# Nanobody substitutions against Voetvirus Gp25

The target was Gp25 from Voetvirus: MTTSDVAHRAVLFCKQNCGPCELTKEFVFAIRPQLTEYLTIMQKENHSALVEAYDLNLYPTLLVVDEYGHELQKIIGGKNVREHLVNILNTIRYNRNT

The starting nanobody, numbered sequentially along its chain, was: DVQLVESGGGSVQAGGSLRLSCAASGRTVSDMAIAWFRQAPGKEREFVVAIFDALEITSYADSVKGRFTISVDNAKDTVYLQMNSLKPEDTAVYYCAAGPRISRRSGGYDYWGLGTQVTVSS

This is the structural model for those sequences.
Amino acid sequence: MTTSDVAHRAVLFCKQNCGPCELTKEFVFAIRPQLTEYLTIMQKENHSALVEAYDLNLYPTLLVVDEYGHELQKIIGGKNVREHLVNILNTIRYNRNT
Amino acid sequence: DVQLVESGGGSVQAGGSLRLSCAASGRTVSDMAIAWFRQAPGKEREFVVAIFDALEITSYADSVKGRFTISVDNAKDTVYLQMNSLKPEDTAVYYCAAGPRISRRSGGYDYWGLGTQVTVSS
Repeated sequence: MTTSDVAHRAVLFCKQNCGPCELTKEFVFAIRPQLTEYLTIMQKENHSALVEAYDLNLYPTLLVVDEYGHELQKIIGGKNVREHLVNILNTIRYNRNT
Repeated sequence: DVQLVESGGGSVQAGGSLRLSCAASGRTVSDMAIAWFRQAPGKEREFVVAIFDALEITSYADSVKGRFTISVDNAKDTVYLQMNSLKPEDTAVYYCAAGPRISRRSGGYDYWGLGTQVTVSS
């Protein structure tokens, strides 16, 4: 089953003192609110339980989960996130509205 | 290292309402999957509802949709289950559980409370 079939939510994990994280957050702020309502931005320093549960080691990382919280995809690196994020959010929006 | 304490159980007439609480300590409730299960005498423990607040995920068993509502108070590290339009078949011990992901199976949860009794009279 592909990530796009069941994707429910995306979480962008960032860390302190991370240039690629800041560029990626700037990109997110330019996206329409109707899409970013399916995205949460988190600082790893405040979410150690999630960092452990999803084995998050590199930042920024976009985590895509299904309606149970199962990991469907990790997208690692700011450039990779910026390349895929809008498509991922459109897919989530479609899944949750149909 | 997570402790869960249920409260709010009691007796009520059919059609009535109750609100259950699950107070957590040890970890932030929003960063875990939190579920309610229930067990009636002579039956297996059954899934009622789960929430993973940080991920904005909720999942209800079909038998309670529209009647039960789960919510989180992060300031109090407490999860609430509002139970409306109660039926005698809702009579059970209700257990709060916590784990890394939402599951409809009890085995998906690592931490459990001791339960609170809900009794619905016809």

All structures and changes in binding described here were computed, not measured.

## The Leu50 helix and the Tyr68 loop

Asp31 to Tyr, Phe52 to Gly and Leu55 to Phe, placed together in the starting nanobody, shifted predicted binding sharply for the worse. In the parent, Asp31 in CDR1 hydrogen-bonded to target His47, and both it and Phe52 in CDR2 lay against target Leu50, while Leu55 only grazed the surface. The mutant could not be placed reliably on Gp25, and no single substitution could be blamed.

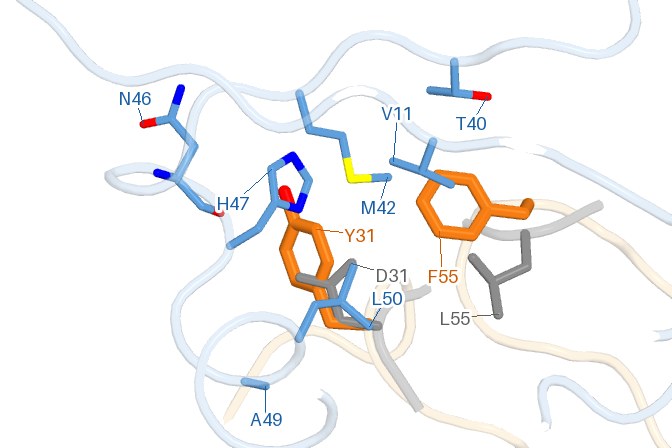
Asp31 to Tyr and Leu55 to Phe, overlaid on the parent's pose near target Val11, His47 and Leu50, with old side chains gray, new ones orange and target residues blue. Each close-up shows one of several predicted models, with close polar atoms joined by dashes; the text counts only contacts that most of the models share.

Ile102 to Pro, in CDR3, made modelled binding much worse. Ile102 had rested on target Tyr68 and shared a backbone-to-backbone hydrogen bond with it. Proline still touched Tyr68, along with Gly69, but the bond was gone and packing shifted elsewhere. Proline has no amide hydrogen to donate and restricts the backbone, which probably explained the loss.

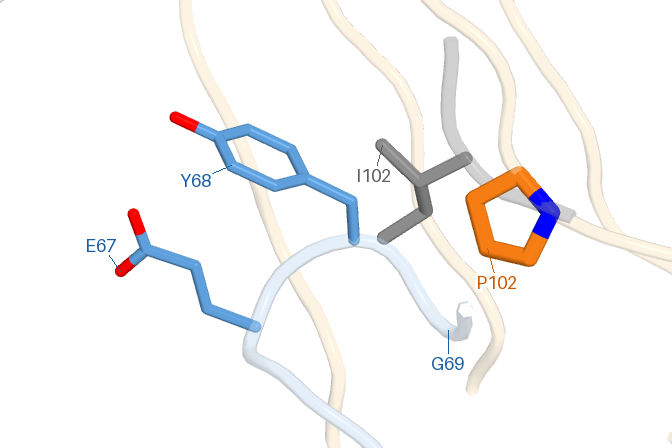
Ile102 to Pro beside target Glu67, Tyr68 and Gly69.

The predicted outcome of Ile57 to Asn, in CDR2, was a large loss. Isoleucine had packed against target His8 and Glu67, whereas the mutant had no dependable binding pose. Asparagine is similar in size but polar, so the site seemed to need a hydrocarbon side chain.

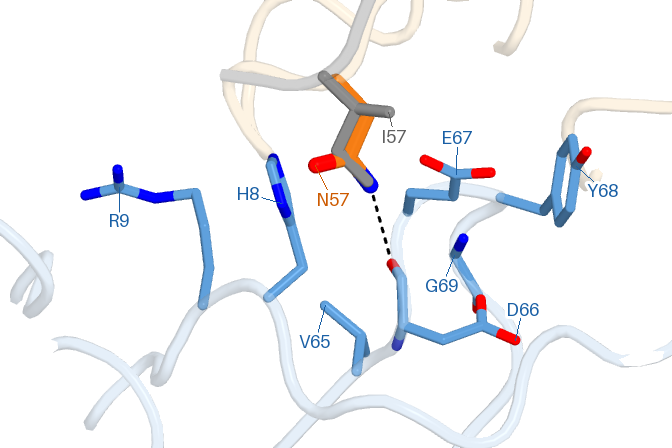
Ile57 to Asn near target His8, Glu67 and Tyr68.

The modelled interaction between Gp25 and the Arg104 to Ser mutant was essentially unaffected. This CDR3 arginine had no lasting target contact, and serine merely brushed target Thr2. Small gains in CDR2 made no evident difference, and the parent was retained.

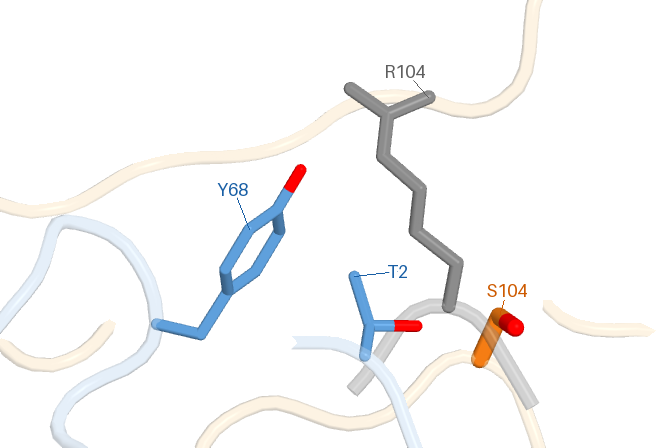
Arg104 to Ser, with target Thr2 and Tyr68.

With Phe52 to Thr on the binder, predicted binding was down against the parent. The ring had covered target Leu50, while the shorter, more polar threonine made no persistent contact. Binder Leu55 picked up packing on target Leu50 and Tyr54, but the backbone bond from binder Ile102 to target Tyr68 disappeared, suggesting a disturbance beyond CDR2.

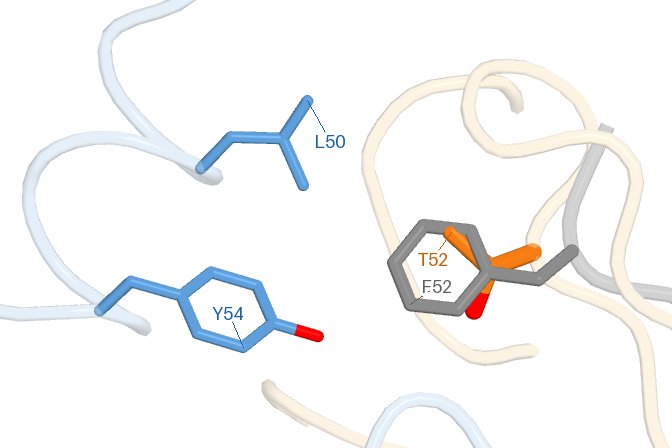
Phe52 to Thr opposite target Leu50 and Tyr54.

When a mutant combining Ala54 to Leu, Ile102 to Val and Arg104 to Gln was compared with the parent, the predicted advantage went to the parent. Leu54 reached target Met42, which alanine had only skimmed. Val102 kept the packing and backbone bond at target Tyr68, and position 104 still had no stable partner. These contacts did not explain the loss, and the starting nanobody remained the parent.

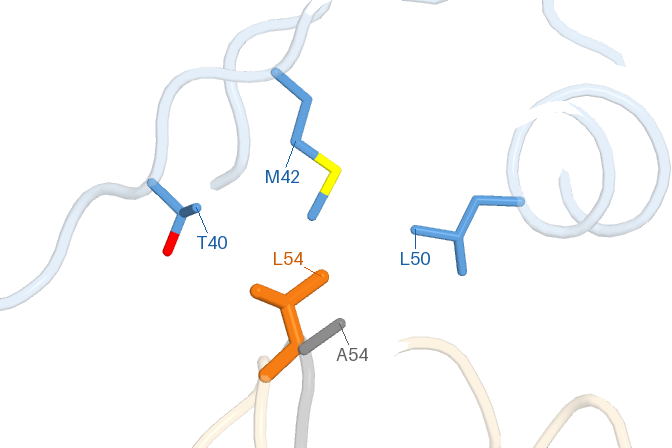
Ala54 to Leu near target Thr40, Met42 and Leu50.

## The patch between His8 and Glu67

Ile57 to Leu, when placed in the parent, shifted computed binding favorably. Leucine kept the packing on target His8 and Glu67 and extended it to Tyr68, while nearby binder Leu55 gained a backbone hydrogen bond to target Arg9. Moving the branch point farther from the backbone may have let CDR2 settle more snugly. This mutant became the parent.

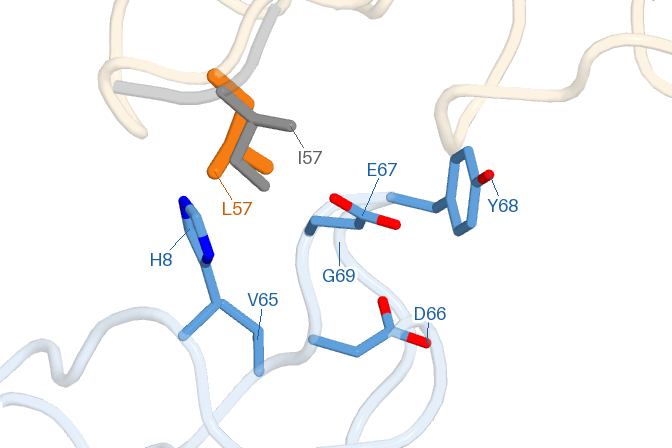
Ile57 to Leu among target His8, Glu67 and Tyr68.

Leu57 to Lys was predicted to worsen binding severely. Where leucine had nestled against target His8, Glu67 and Tyr68, lysine left the complex without a credible pose. The nearby acidic residues evidently did not make this a good place for a positive charge. As with asparagine, the likely problem was polarity at a packing position, and Leu57 stayed.

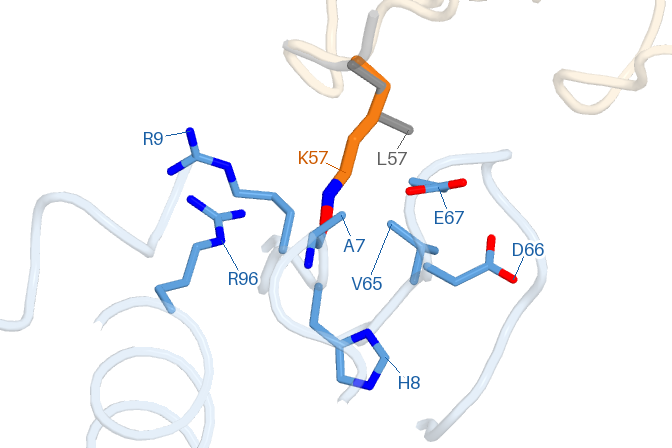
Leu57 to Lys near target His8, Arg9, Asp66 and Glu67.

## The Asn46 to Tyr54 helix and the Arg9 strand

The outcome of Thr28 to Lys, Pro100 to Lys and Arg101 to Phe together was an improvement in predicted binding. Lys28 in CDR1 hydrogen-bonded to the backbone of target Asn46, where threonine had no regular partner. Position 100 made no sustained contact before or after. Phe101 gave up arginine's hydrogen bond to the backbone of target Ala53 but still packed on Tyr54, Gly69 and His70, a ring-lined surface that plausibly suited a nonpolar side chain. The credit could not be divided, and all three were carried into the new parent.

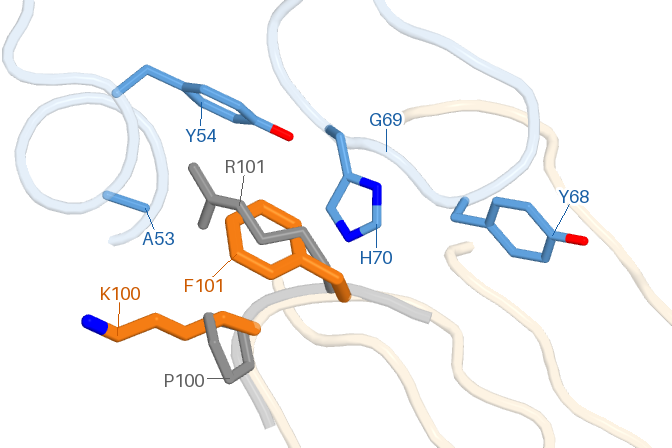
Arg101 to Phe and Pro100 to Lys near target Ala53, Tyr54, Gly69 and His70.

The computed interaction between Gp25 and the Glu56 to Gly mutant suffered. This CDR2 glutamate had lain against target Arg9 and formed a salt bridge with it, whereas glycine hardly reached the arginine. Losing the charge pair and its packing was the likely cause, perhaps compounded by a looser loop.

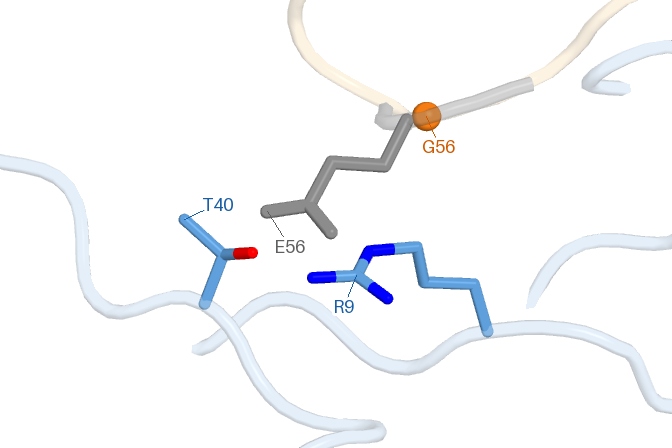
Glu56 to Gly beside target Arg9 and Thr40.

With Lys28 to Ser, expected binding was about level with the parent. Serine lost the hydrogen bond to the backbone of target Asn46 and found no replacement. That bond therefore seemed dispensable, which pointed to the CDR3 substitutions as the likelier source of the earlier gain. Lys28 remained in the parent.

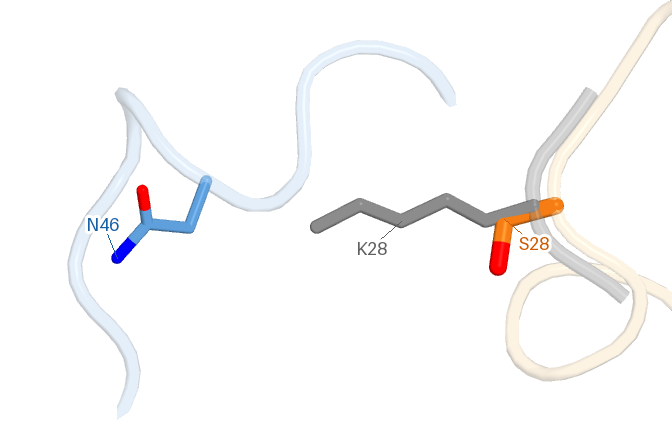
Lys28 to Ser near target Asn46.

Glu56 to Asp against the parent was a tie in modelled binding. Aspartate preserved both the salt bridge and the packing with target Arg9. Set beside the glycine mutant, this suggested that an acidic group mattered more than its exact reach. Glu56 was kept.

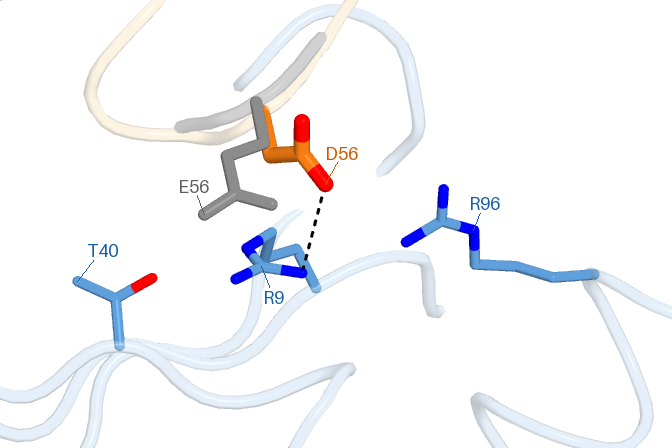
Glu56 to Asp, with target Arg9, Thr40 and Arg96.

Phe101 to Ile left predicted binding roughly where it was. Isoleucine still packed on target Gly69 and His70 but no longer on Tyr54. An aromatic ring was apparently optional when another sizeable nonpolar group took its place. The parent kept Phe101.

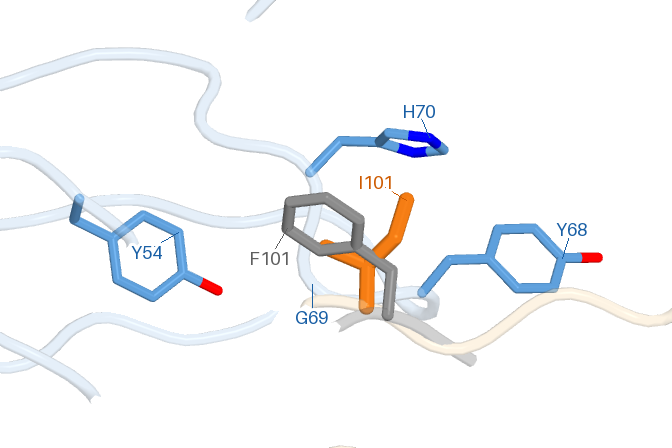
Phe101 to Ile near target Tyr54, Gly69 and His70.

Leu55 to Tyr, Glu56 to Met and Phe101 to Tyr together made computed binding far worse. No trustworthy pose emerged, so the parent's contacts from positions 55 and 56 to target Arg9, and from 101 to target Tyr54, Gly69 and His70, could not be followed. Methionine could not form the salt bridge, and a ring at 55 may have crowded the interface, but neither substitution was tested alone.

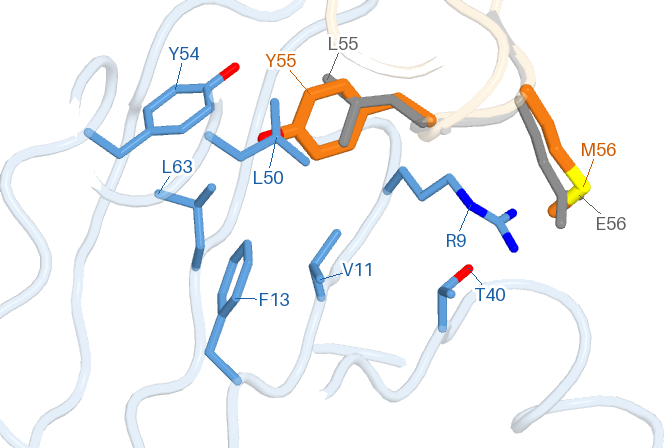
Leu55 to Tyr and Glu56 to Met, overlaid on the parent's pose near target Arg9, Val11 and Tyr54.

## The surface around Leu50, Glu52 and Ala53

The predicted outcome of Phe52 to Leu was an improvement. Leucine gave up the ring's packing on target Leu50 and had no consistent contact of its own, while binder Lys100 began to pack on target Ala53. Threonine had also lost the Leu50 contact, in an earlier parent, and fared worse, so shedding it was not a sufficient explanation. Leucine may have supported the neighboring loops better. This mutant became the parent.

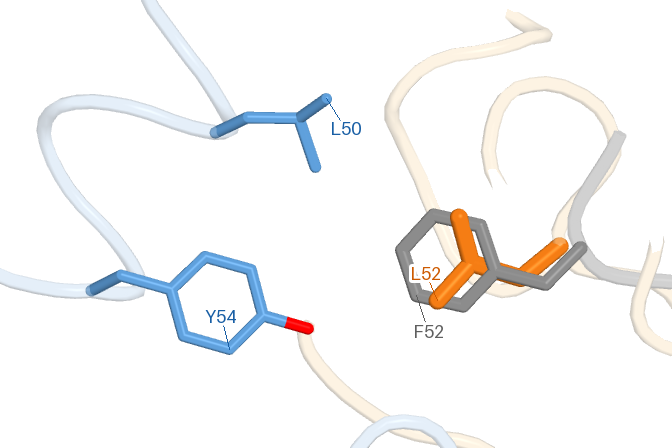
Phe52 to Leu opposite target Leu50 and Tyr54.

The modelled interaction of Gp25 with a mutant carrying Lys100 to Pro, Phe101 to Arg and Ile102 to Val suffered greatly. Proline largely lost lysine's packing on target Ala53. Arg101 kept the packing on target Tyr54, Gly69 and His70 and regained its hydrogen bond to the Ala53 backbone, and Val102 held both kinds of contact with target Tyr68. The contacts changed little for so large a loss. The result fitted a preference for Lys100 and Phe101, although Val102 had also appeared in an earlier weakened mutant and could have contributed.

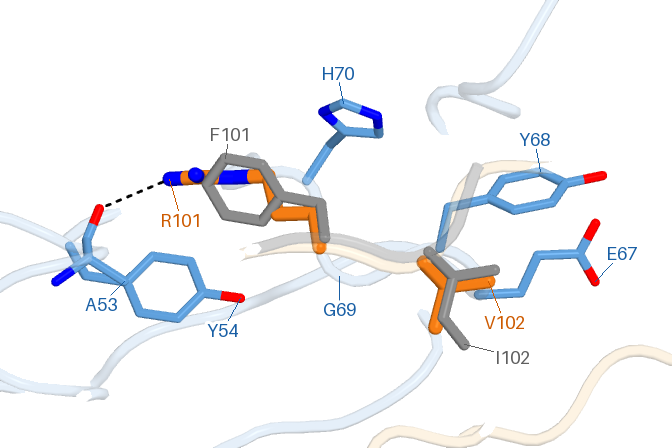
Phe101 to Arg and Ile102 to Val near target Ala53, Tyr54, Tyr68 and His70.

With Arg27 to Asn in CDR1, predicted binding was flat against the parent. Arginine had formed a salt bridge with target Glu52, while asparagine only glanced off target Ala49. The bridge seemed to add little, as is common for charge pairs exposed to water. Arg27 was retained.

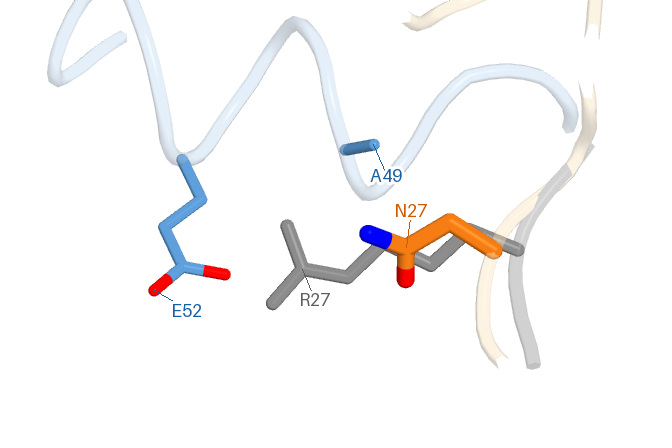
Arg27 to Asn near target Ala49 and Glu52.

## The interface as a whole

The best design carried Thr28 to Lys, Phe52 to Leu, Ile57 to Leu, Pro100 to Lys and Arg101 to Phe. It was predicted to bind far better than the starting nanobody, with a confidently modelled interface.

Its sequence was: DVQLVESGGGSVQAGGSLRLSCAASGRKVSDMAIAWFRQAPGKEREFVVAILDALELTSYADSVKGRFTISVDNAKDTVYLQMNSLKPEDTAVYYCAAGKFISRRSGGYDYWGLGTQVTVSS

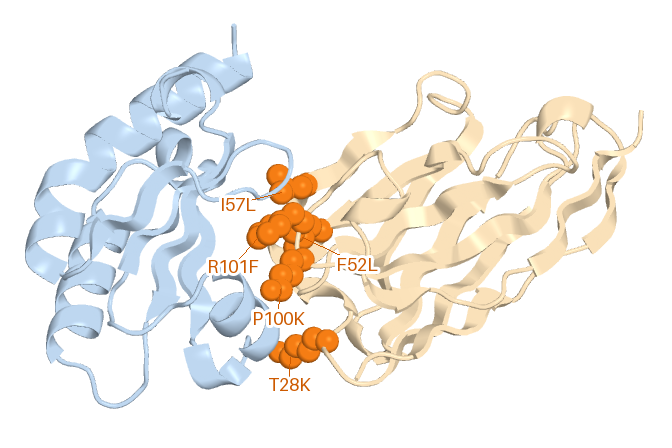
The final complex, with Gp25 pale blue, the nanobody pale orange and side chains that differ from the start as orange spheres.

In CDR2, the predictions favored an acidic residue at 56, either glutamate or aspartate, facing target Arg9. They favored leucine at 57, which in the final model packed on target Glu67, and leucine at 52, apparently for indirect reasons. Leu55 bonded to target Arg9 through its backbone. In CDR3, they favored phenylalanine or isoleucine at 101 over target Gly69 and His70, probably helped by Lys100 against target Ala53, and isoleucine at 102 with its backbone bonded to target Tyr68. In CDR1, Asp31 held target His47 and Leu50 but was never varied alone, while positions 27 and 28, like 104 in CDR3, tolerated smaller polar residues.

The predictions argued against asparagine or lysine at 57, glycine at 56, threonine at 52 and proline at 102. Aromatic residues at 55 and valine at 102 were also suspect, though they appeared only alongside other substitutions.